Interviewer: The target is the pyridoxamine 5'-phosphate oxidase N-terminal domain-containing protein from Terrabacteria group bacterium ANGP1.

Target sequence: MAGQVPPGRRVEPGAPRRGAEEVGRRPVLGRGPAAPARGPRRPGGQGGGIALSPHAPALGTRRPVKTTRILPDRLAALLGAGAPAVLLTVGADGWAHAAMTWAVAIAPDRVRFVADHGSMTLANLERDGKAALQVIGRDDIIGLVKGPARMRRPRIEAAPFAMAMWEMAVAEVRDQAWAPVAVSPLAYEWRGPEAASLRRIEQAVVAELRDWSE

Starting minibinder: MTKEEIEEIARILIEVLGLSEDDFEFLYSKLSEIAEEGGFDDRDQFISSAGIEIYFALERRRAR

Predicted structure:
């Protein structure tokens, strides 16, 4: 029932994996497997006329670019269960600002999420109400959900953190999946001695986002 | 994180979490410690991480 639900935070404290301890500095894992040893899928390899850039017409353009004004069914189902997302806001300097959030769709046109008091994210939201949620989920879901947002609760009661509940009125959803790309979902896991408590708090926050009504 | 930023965050926590002014020195000291140890470049990252550490520190105080 409860899917993966992220915290409203970005960094897990206190678990530097590999300080000066030598054990376990095994293989270089962050790098690429040479699996992408085939750099571009052979530029022009498919009949010599195809480019692999984002504007290449073959794979990306044969699928209709789907832009909708509400959440498509698969994205609504993913977000209805609750999912991690990257919350994008516009900084005072005009640049994008990104933060991890918990996102829950409560209707095809309404998505709730959290923002921390004192954060740049919350300041941006209060300034202009512009929000976007970048979602990367299982089954190769890649979607950008955009719309104006407003604060619904100044404090989420289910958590002992200073978090506010915000709600987006969905205005635009872009299906960003492209073939033949397979993606790993955005995911995280609590670690450390407090992990069980943090998982319970997270589940309670997601439940409040889903179930709270005025 | 500057001293002014840490003080601002401590005051926000007092207001939002319903803590008392008597908690200011504890919060300021704890936030300062977290900022020094963490090397945070991002205010949102700092606030999320510090909020968790402060919660468990407050829990330990209450359990005594």
């Amino acid at each position: 029932m409860a899917g993966q639900v992220p915290p409203g935070r970005r960094v897990e404290p206190g678990a530097p994996r590999r300080g000066a301890e030598e054990v376990g500095r095994r293989p270089v894992l962050g790098r690429g497997p040479a699996a992408p040893a085939r750099g571009p899928r052979r530029p022009g390899g498919q009949g010599g006329g195809i480019a692999l850039s984002p504007h290449a017409p073959a794979l990306g353009t044969r699928r209709p670019v789907k832009t909708t004004r509400i959440l498509p069914d698969r994205l609504a189902a993913l977000l209805g269960a609750g999912a991690p997302a990257v919350l994008l806001t516009v900084g005072a300097d005009g640049w994008a600002h990104a933060a991890m959030t918990w996102a829950v769709a409560i209707a095809p046109d309404r998505v709730r999420f959290v923002a921390d008091h004192g954060s740049m994210t919350l300041a941006n939201l209060e300034r202009d109400g512009k929000a976007a949620l970048q979602v990367i989920g299982r089954d190769d879901i890649i979607g950008l959900v955009k719309g104006p947002a407003r604060m619904r609760r100044p404090r989420i009661e289910a958590a002992p953190f200073a978090m506010a509940m915000w709600e987006m009125a969905v205005a635009e959803v872009r299906d960003q999946a492209w073939a033949p790309v397979a993606v790993s979902p955005l995911a995280y896991e609590w670690r450390g001695p407090e992990a069980a408590s943090l998982r319970r708090i997270e589940q309670a926050v997601v439940a409040e986002l889903r179930d709270w009504s005025e | 994180m500057t001293k002014e930023e840490i003080e601002e965050i401590a005051r926000i926590l007092i207001e939002v979490l319903g803590l008392s002014e008597d908690d200011f020195e504890f919060l300021y000291s704890k936030l300062s410690e977290i900022a020094e140890e963490g090397g945070f470049d991002d205010r949102d990252q700092f606030i999320s991480s510090a909020g968790i550490e402060i919660y468990f520190a407050l829990e330990r105080r209450r359990a005594r």

All structures and binding outcomes here are computed, not measured.

What does p.Leu13Asn + p.Ile47Val + p.Ser49Thr do in the binder?

Designer: Predicted binding is stronger, making this the current lead. The smaller Val47 still rests against target Gly118, whereas isoleucine also reaches Asp116 and Ser119. Binder positions 13 and 49 only graze the target before and after, so the contacts don't explain the gain.

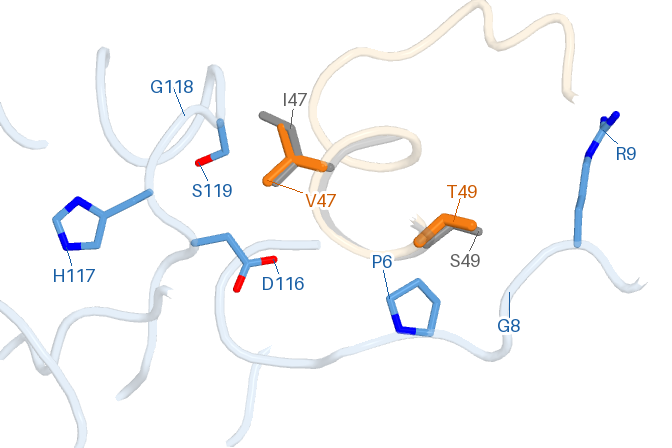
Mutations p.Ile47Val + p.Ser49Thr with target Arg9, Asp116 and Gly118; old side chains are gray, new ones orange and target residues blue. These views use one predicted model apiece and draw its polar contacts as dashes; the text counts only contacts that most of the models share.

Interviewer: And p.Leu17Glu + p.Arg43Gln + p.Thr49Ile on that lead?

Designer: Predicted binding is far weaker. Glu17 forms a salt bridge with target Arg155 but loses leucine's backbone hydrogen bond to it, and the binder shifts. Gln43 keeps arginine's contacts, while Ile49 has none. A charge beside target Phe161 and Ala162 may cost more than the bridge returns.

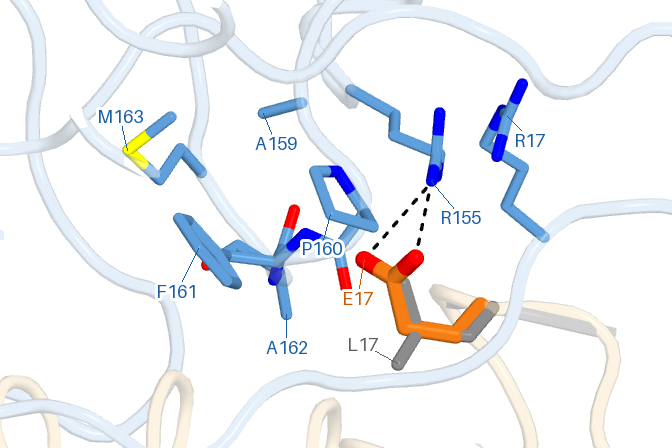
Mutation p.Leu17Glu with target Arg155, Phe161 and Ala162.

Interviewer: What about p.Gln45Lys + p.Ser48Trp + p.Thr49Gln?

Designer: That is predicted to diminish binding. Binder Ser48 hydrogen-bonds to target Asp116; tryptophan instead lies against target Arg10, Val11, Glu12 and Trp190 in a shifted pose. The other two make no lasting contact. Bulk seems a poor substitute for that bond.

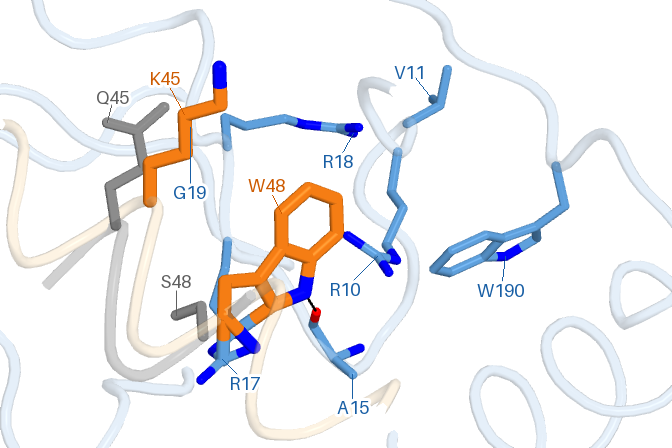
Mutations p.Gln45Lys + p.Ser48Trp with target Arg10, Val11 and Trp190.

Interviewer: How does p.Ile12Tyr + p.Leu17Phe + p.Asp42Glu + p.Ser48Asp fare?

Designer: Predicted binding is much weaker, and the binder cannot be placed reliably. Asp48 might repel target Asp116, and aromatic rings might crowd target His117 and Phe161, but there are no dependable contacts to check.

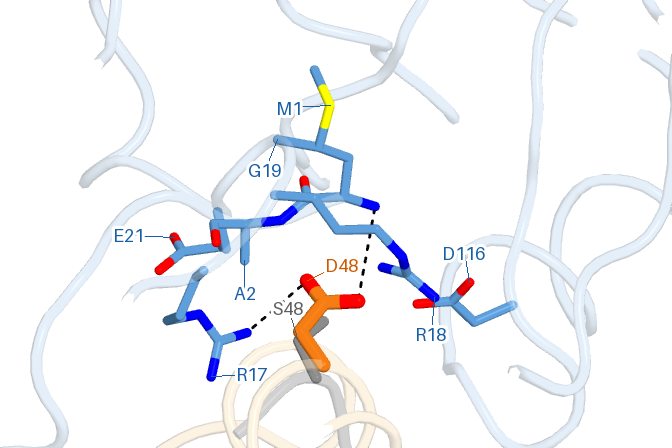
Mutation p.Ser48Asp with target Arg17, Arg18 and Asp116.

Interviewer: And p.Glu53Asp + p.Phe56Leu + p.Arg60Met?

Designer: This design has weaker predicted binding. Binder Phe56 covers Glu194, Ser197 and Leu198 on a target helix, while leucine reaches only Glu194 as the pose shifts. The other two lose only glancing contacts, so the missing ring is the likelier cause.

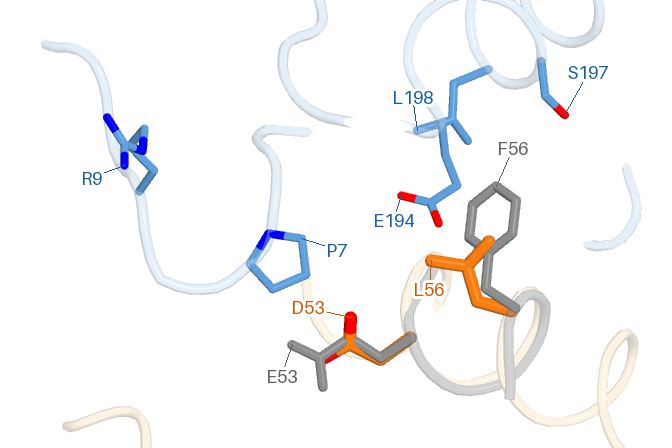
Mutations p.Glu53Asp + p.Phe56Leu with target Arg9, Glu194, Ser197 and Leu198.

Interviewer: What comes of p.Asp22Glu + p.Ala50Ser + p.Glu59Lys + p.Arg64Gln?

Designer: Together they are predicted to boost binding, and this becomes the current lead. None of these positions consistently touches the target, before or after. The binder shifts, but direct contacts offer no explanation.

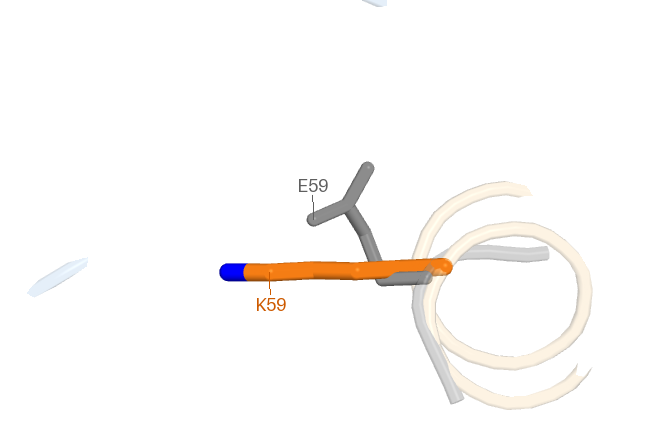
Mutation p.Glu59Lys, with no target residue near enough to draw.

Interviewer: What about p.Gln45Glu + p.Ile52Gln + p.Tyr55Phe?

Designer: Predicted binding is weaker. Binder Ile52 sits among target Phe161, Trp190 and Leu198, a hydrophobic patch that probably suits polar glutamine less, and the Trp190 contact goes. Phe55 keeps tyrosine's partners and Glu45 meets target Val11, but the shifted binder loses its Ser48 hydrogen bond.

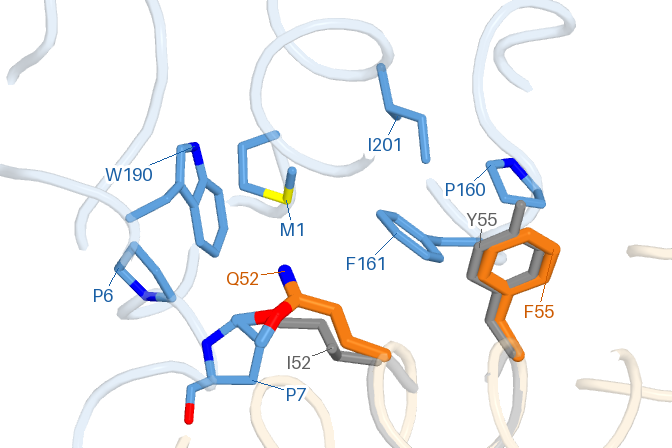
Mutations p.Ile52Gln + p.Tyr55Phe with target Pro160, Phe161 and Trp190.

Interviewer: And p.Arg43Lys + p.Gln45Gly + p.Ile52Met?

Designer: They are predicted to diminish binding sharply. Lys43 loses arginine's hydrogen bond to the target Gly118 backbone and its contact with Met120, and Met52 lets go of target Leu198. The binder shifts, with Gly45 bonding backbone to backbone with target Met100, which apparently doesn't compensate.

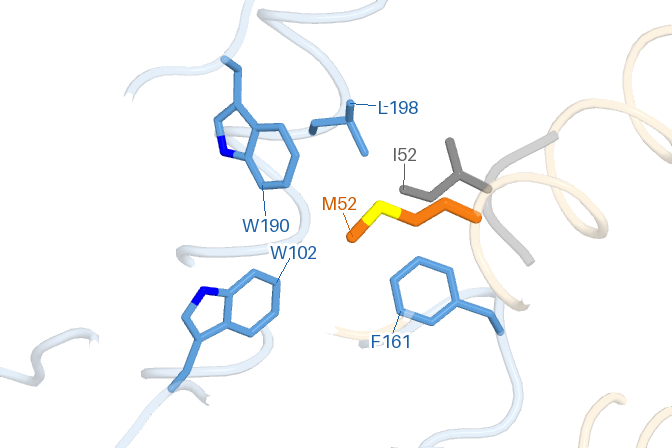
Mutation p.Ile52Met with target Phe161, Trp190 and Leu198.

Interviewer: How about p.Ile12Ser + p.Gly18Asn + p.Asp44Val?

Designer: Predicted binding is far weaker. Binder Asp44 hydrogen-bonds to target His97 and Thr121 and to the backbone of Met120 and Thr121. Valine's side chain cannot accept hydrogen bonds, and that network disappears. Ser12 also only brushes target His117, so the blame may be shared; binder position 18 stays peripheral.

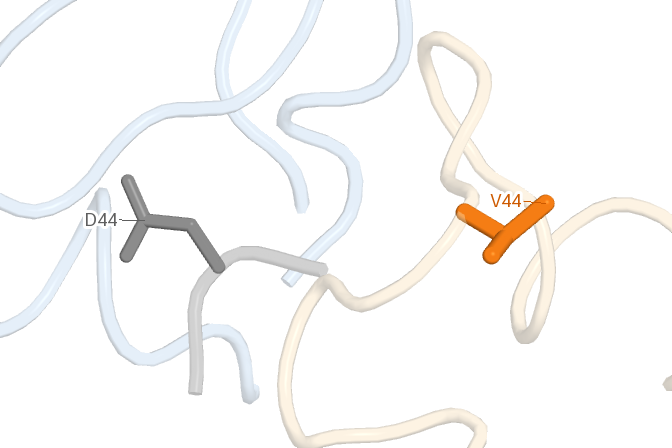
Mutation p.Asp44Val, with no target residue near enough to draw.

Interviewer: What does p.Ile12Asn + p.Asn13Val + p.Gly51Ile + p.Phe56Tyr do?

Designer: It gives much weaker predicted binding. Ile51 gains packing against target Asp116 and Phe161, and Tyr56 hydrogen-bonds to target Ser197. However, Tyr56 leaves target Leu198 and Asn12 only skims target His117. The lost packing may outweigh the additions, or Ile51 may push the binder aside.

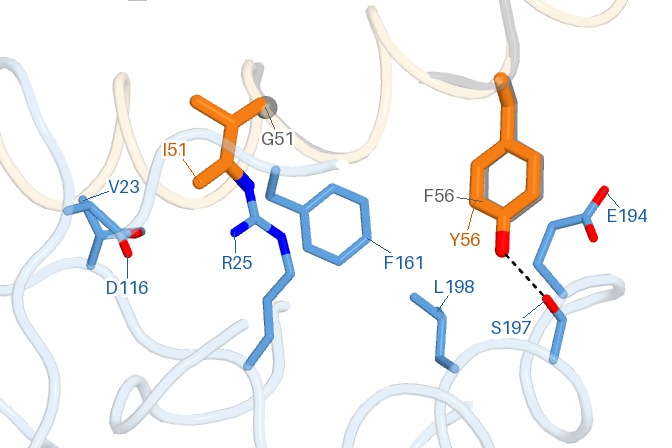
Mutations p.Gly51Ile + p.Phe56Tyr with target Asp116, Phe161, Ser197 and Leu198.

Interviewer: And p.Gln45Leu + p.Ile52Leu + p.Phe56Leu?

Designer: These are predicted to diminish binding greatly. The binder docks differently, with the Leu45 backbone bonded to target Met100. Leu52 retains only target Leu198, and Leu56 only target Glu194. Both remain hydrophobic, which suggests that shape matters too.

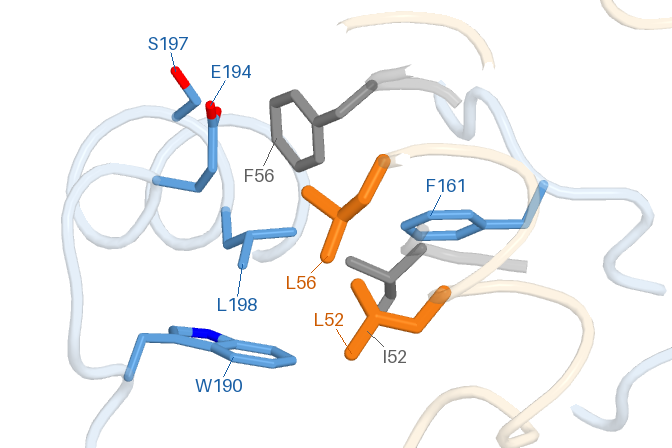
Mutations p.Ile52Leu + p.Phe56Leu with target Phe161, Trp190, Glu194 and Leu198.

Interviewer: What about p.Leu17Lys + p.Gly18Ala + p.Ser48Ala?

Designer: Predicted binding is far weaker, with no trustworthy placement. Ala48 lacks the hydroxyl that bonds to target Asp116, and Lys17 would bring positive charge near target Arg155. Either is a plausible cause.

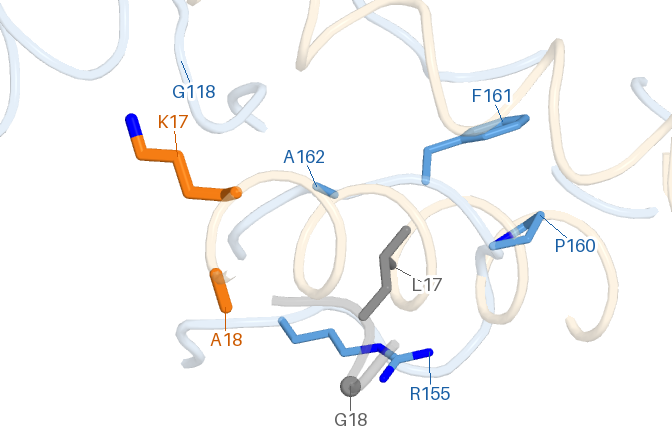
Mutations p.Leu17Lys + p.Gly18Ala overlaid on the earlier pose, with target Arg155 and Phe161.

Interviewer: How does p.Gly18Ala + p.Arg43Gln + p.Ile52Ala + p.Phe56Trp fare?

Designer: Its predicted binding is much weaker, and the pose is too uncertain to read. Ala52 may underfill the target's hydrophobic patch, while Trp56 may be too large for phenylalanine's place.

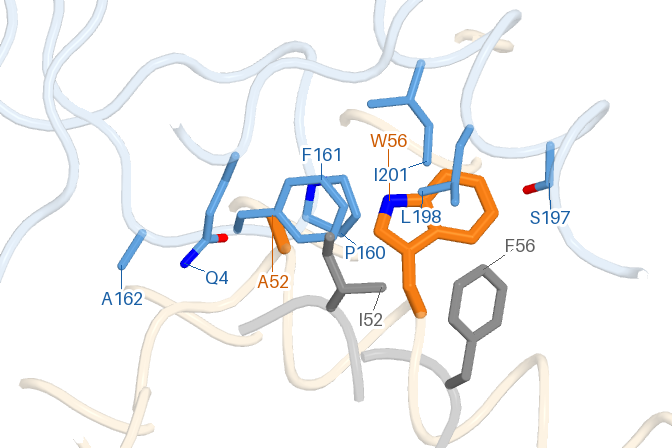
Mutations p.Ile52Ala + p.Phe56Trp overlaid on the earlier pose, with target Phe161, Ser197 and Leu198.

Interviewer: And p.Gln45Ala + p.Ile52Ala + p.Phe56Leu?

Designer: That combination is predicted to diminish binding severely. Ala52 scarcely reaches target Phe161 and Trp190, and Leu56 holds only target Glu194. Binder Tyr55 picks up target Leu198 and Ile201 as the pose shifts, seemingly too little to offset those two smaller side chains.

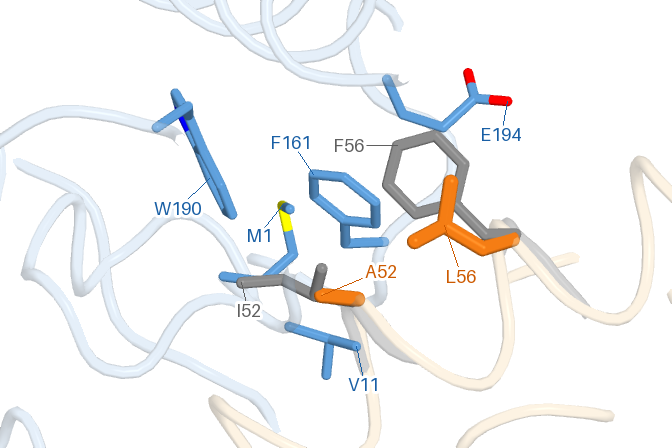
Mutations p.Ile52Ala + p.Phe56Leu with target Phe161, Trp190 and Glu194.

Interviewer: What comes of p.Ser20Pro + p.Leu31Met + p.Gln45Ala?

Designer: Predicted binding is stronger, so this is now the current lead. Pro20 and Met31 lie off the interface, Ala45 just brushes target Arg25, and binder Arg43 slips off target Met120, leaving the gain unexplained by contacts. Since Ala45 is tolerated here, positions 52 and 56 probably account for the previous design's loss.

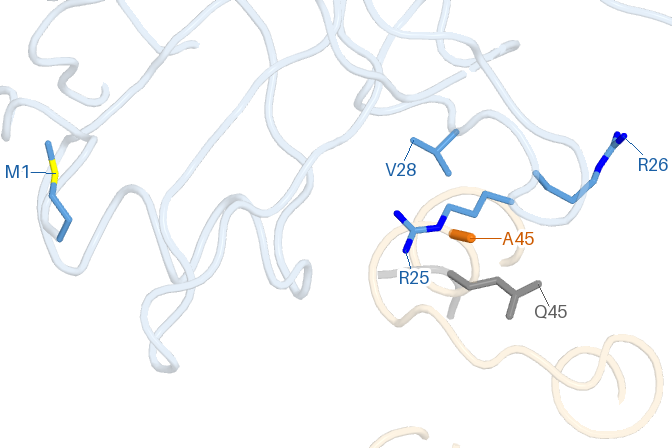
Mutation p.Gln45Ala with target Arg25, Arg26 and Val28.

Interviewer: How about p.Leu17Val + p.Asp42Tyr + p.Tyr55His + p.Phe56Tyr?

Designer: Predicted binding is far weaker, with a different docking arrangement. Val17 preserves leucine's contacts, but Tyr42 loses a light touch on target His97, His55 loses target Phe161, and Tyr56 again trades target Leu198 for a bond to Ser197. More polar rings may suit this hydrophobic surface poorly.

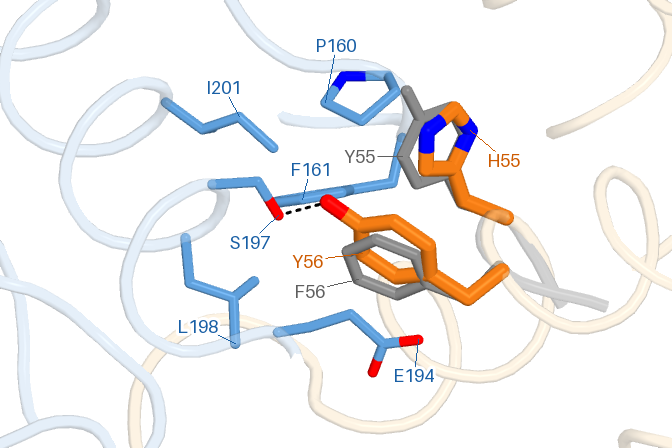
Mutations p.Tyr55His + p.Phe56Tyr with target Pro160, Phe161, Ser197 and Leu198.

Interviewer: And p.Asp42Pro + p.Asp44Gln + p.Arg60Lys?

Designer: They are predicted to diminish binding greatly. The binder sits differently, and none of the three stays in contact. Glutamine can hydrogen-bond, yet like valine it loses the Asp44 network, suggesting that aspartate's short reach and charge matter. Pro42 might also distort the binder's neighbouring loop.

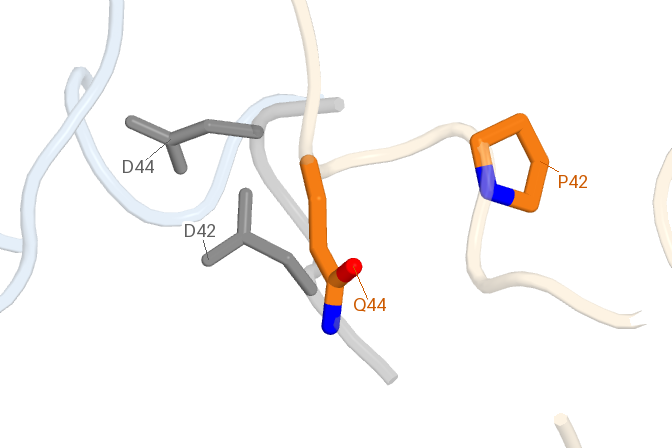
Mutations p.Asp42Pro + p.Asp44Gln, with no target residue near enough to draw.

Interviewer: Which design is best overall?

Designer: The one carrying p.Leu13Asn + p.Ser20Pro + p.Asp22Glu + p.Leu31Met + p.Gln45Ala + p.Ile47Val + p.Ser49Thr + p.Ala50Ser + p.Glu59Lys + p.Arg64Gln. Its predicted binding is far stronger than the starting binder's, and its interface is confidently modelled.

Final sequence: MTKEEIEEIARINIEVLGLPEEDFEFLYSKMSEIAEEGGFDDRDAFVSTSGIEIYFALKRRRAQ

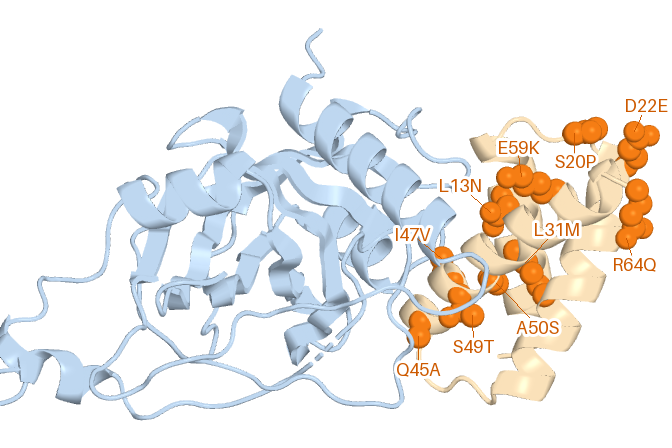
The final complex, with the target pale blue, the binder pale orange and mutated side chains as orange spheres.

Interviewer: What does this target want from a binder?

Designer: The predictions favor a polar anchor beside closely fitted hydrophobic packing. On the binder's third helix, that means Asp44 bonding to target His97, Met120 and Thr121, Arg43 to the target Gly118 backbone, and a small hydroxyl, Ser48, to target Asp116, with Val47 packed alongside. Further along, branched Ile52 meets target Leu29, Phe161, Trp190 and Leu198. The Tyr55 ring covers target Pro160 and Phe161, and Phe56 covers target Glu194, Ser197 and Leu198. From the binder's first helix, aliphatic Ile12, Val16 and Leu17 lie across target His117, Arg155, Phe161 and Ala162.

The predictions disfavor designs that replace binder Asp44, Ser48, Ile52 or Phe56, put charge at 17, or make 12 polar. Gains come with changes at the rim or away from the interface, although the mutations come in groups, so each one's role remains an inference.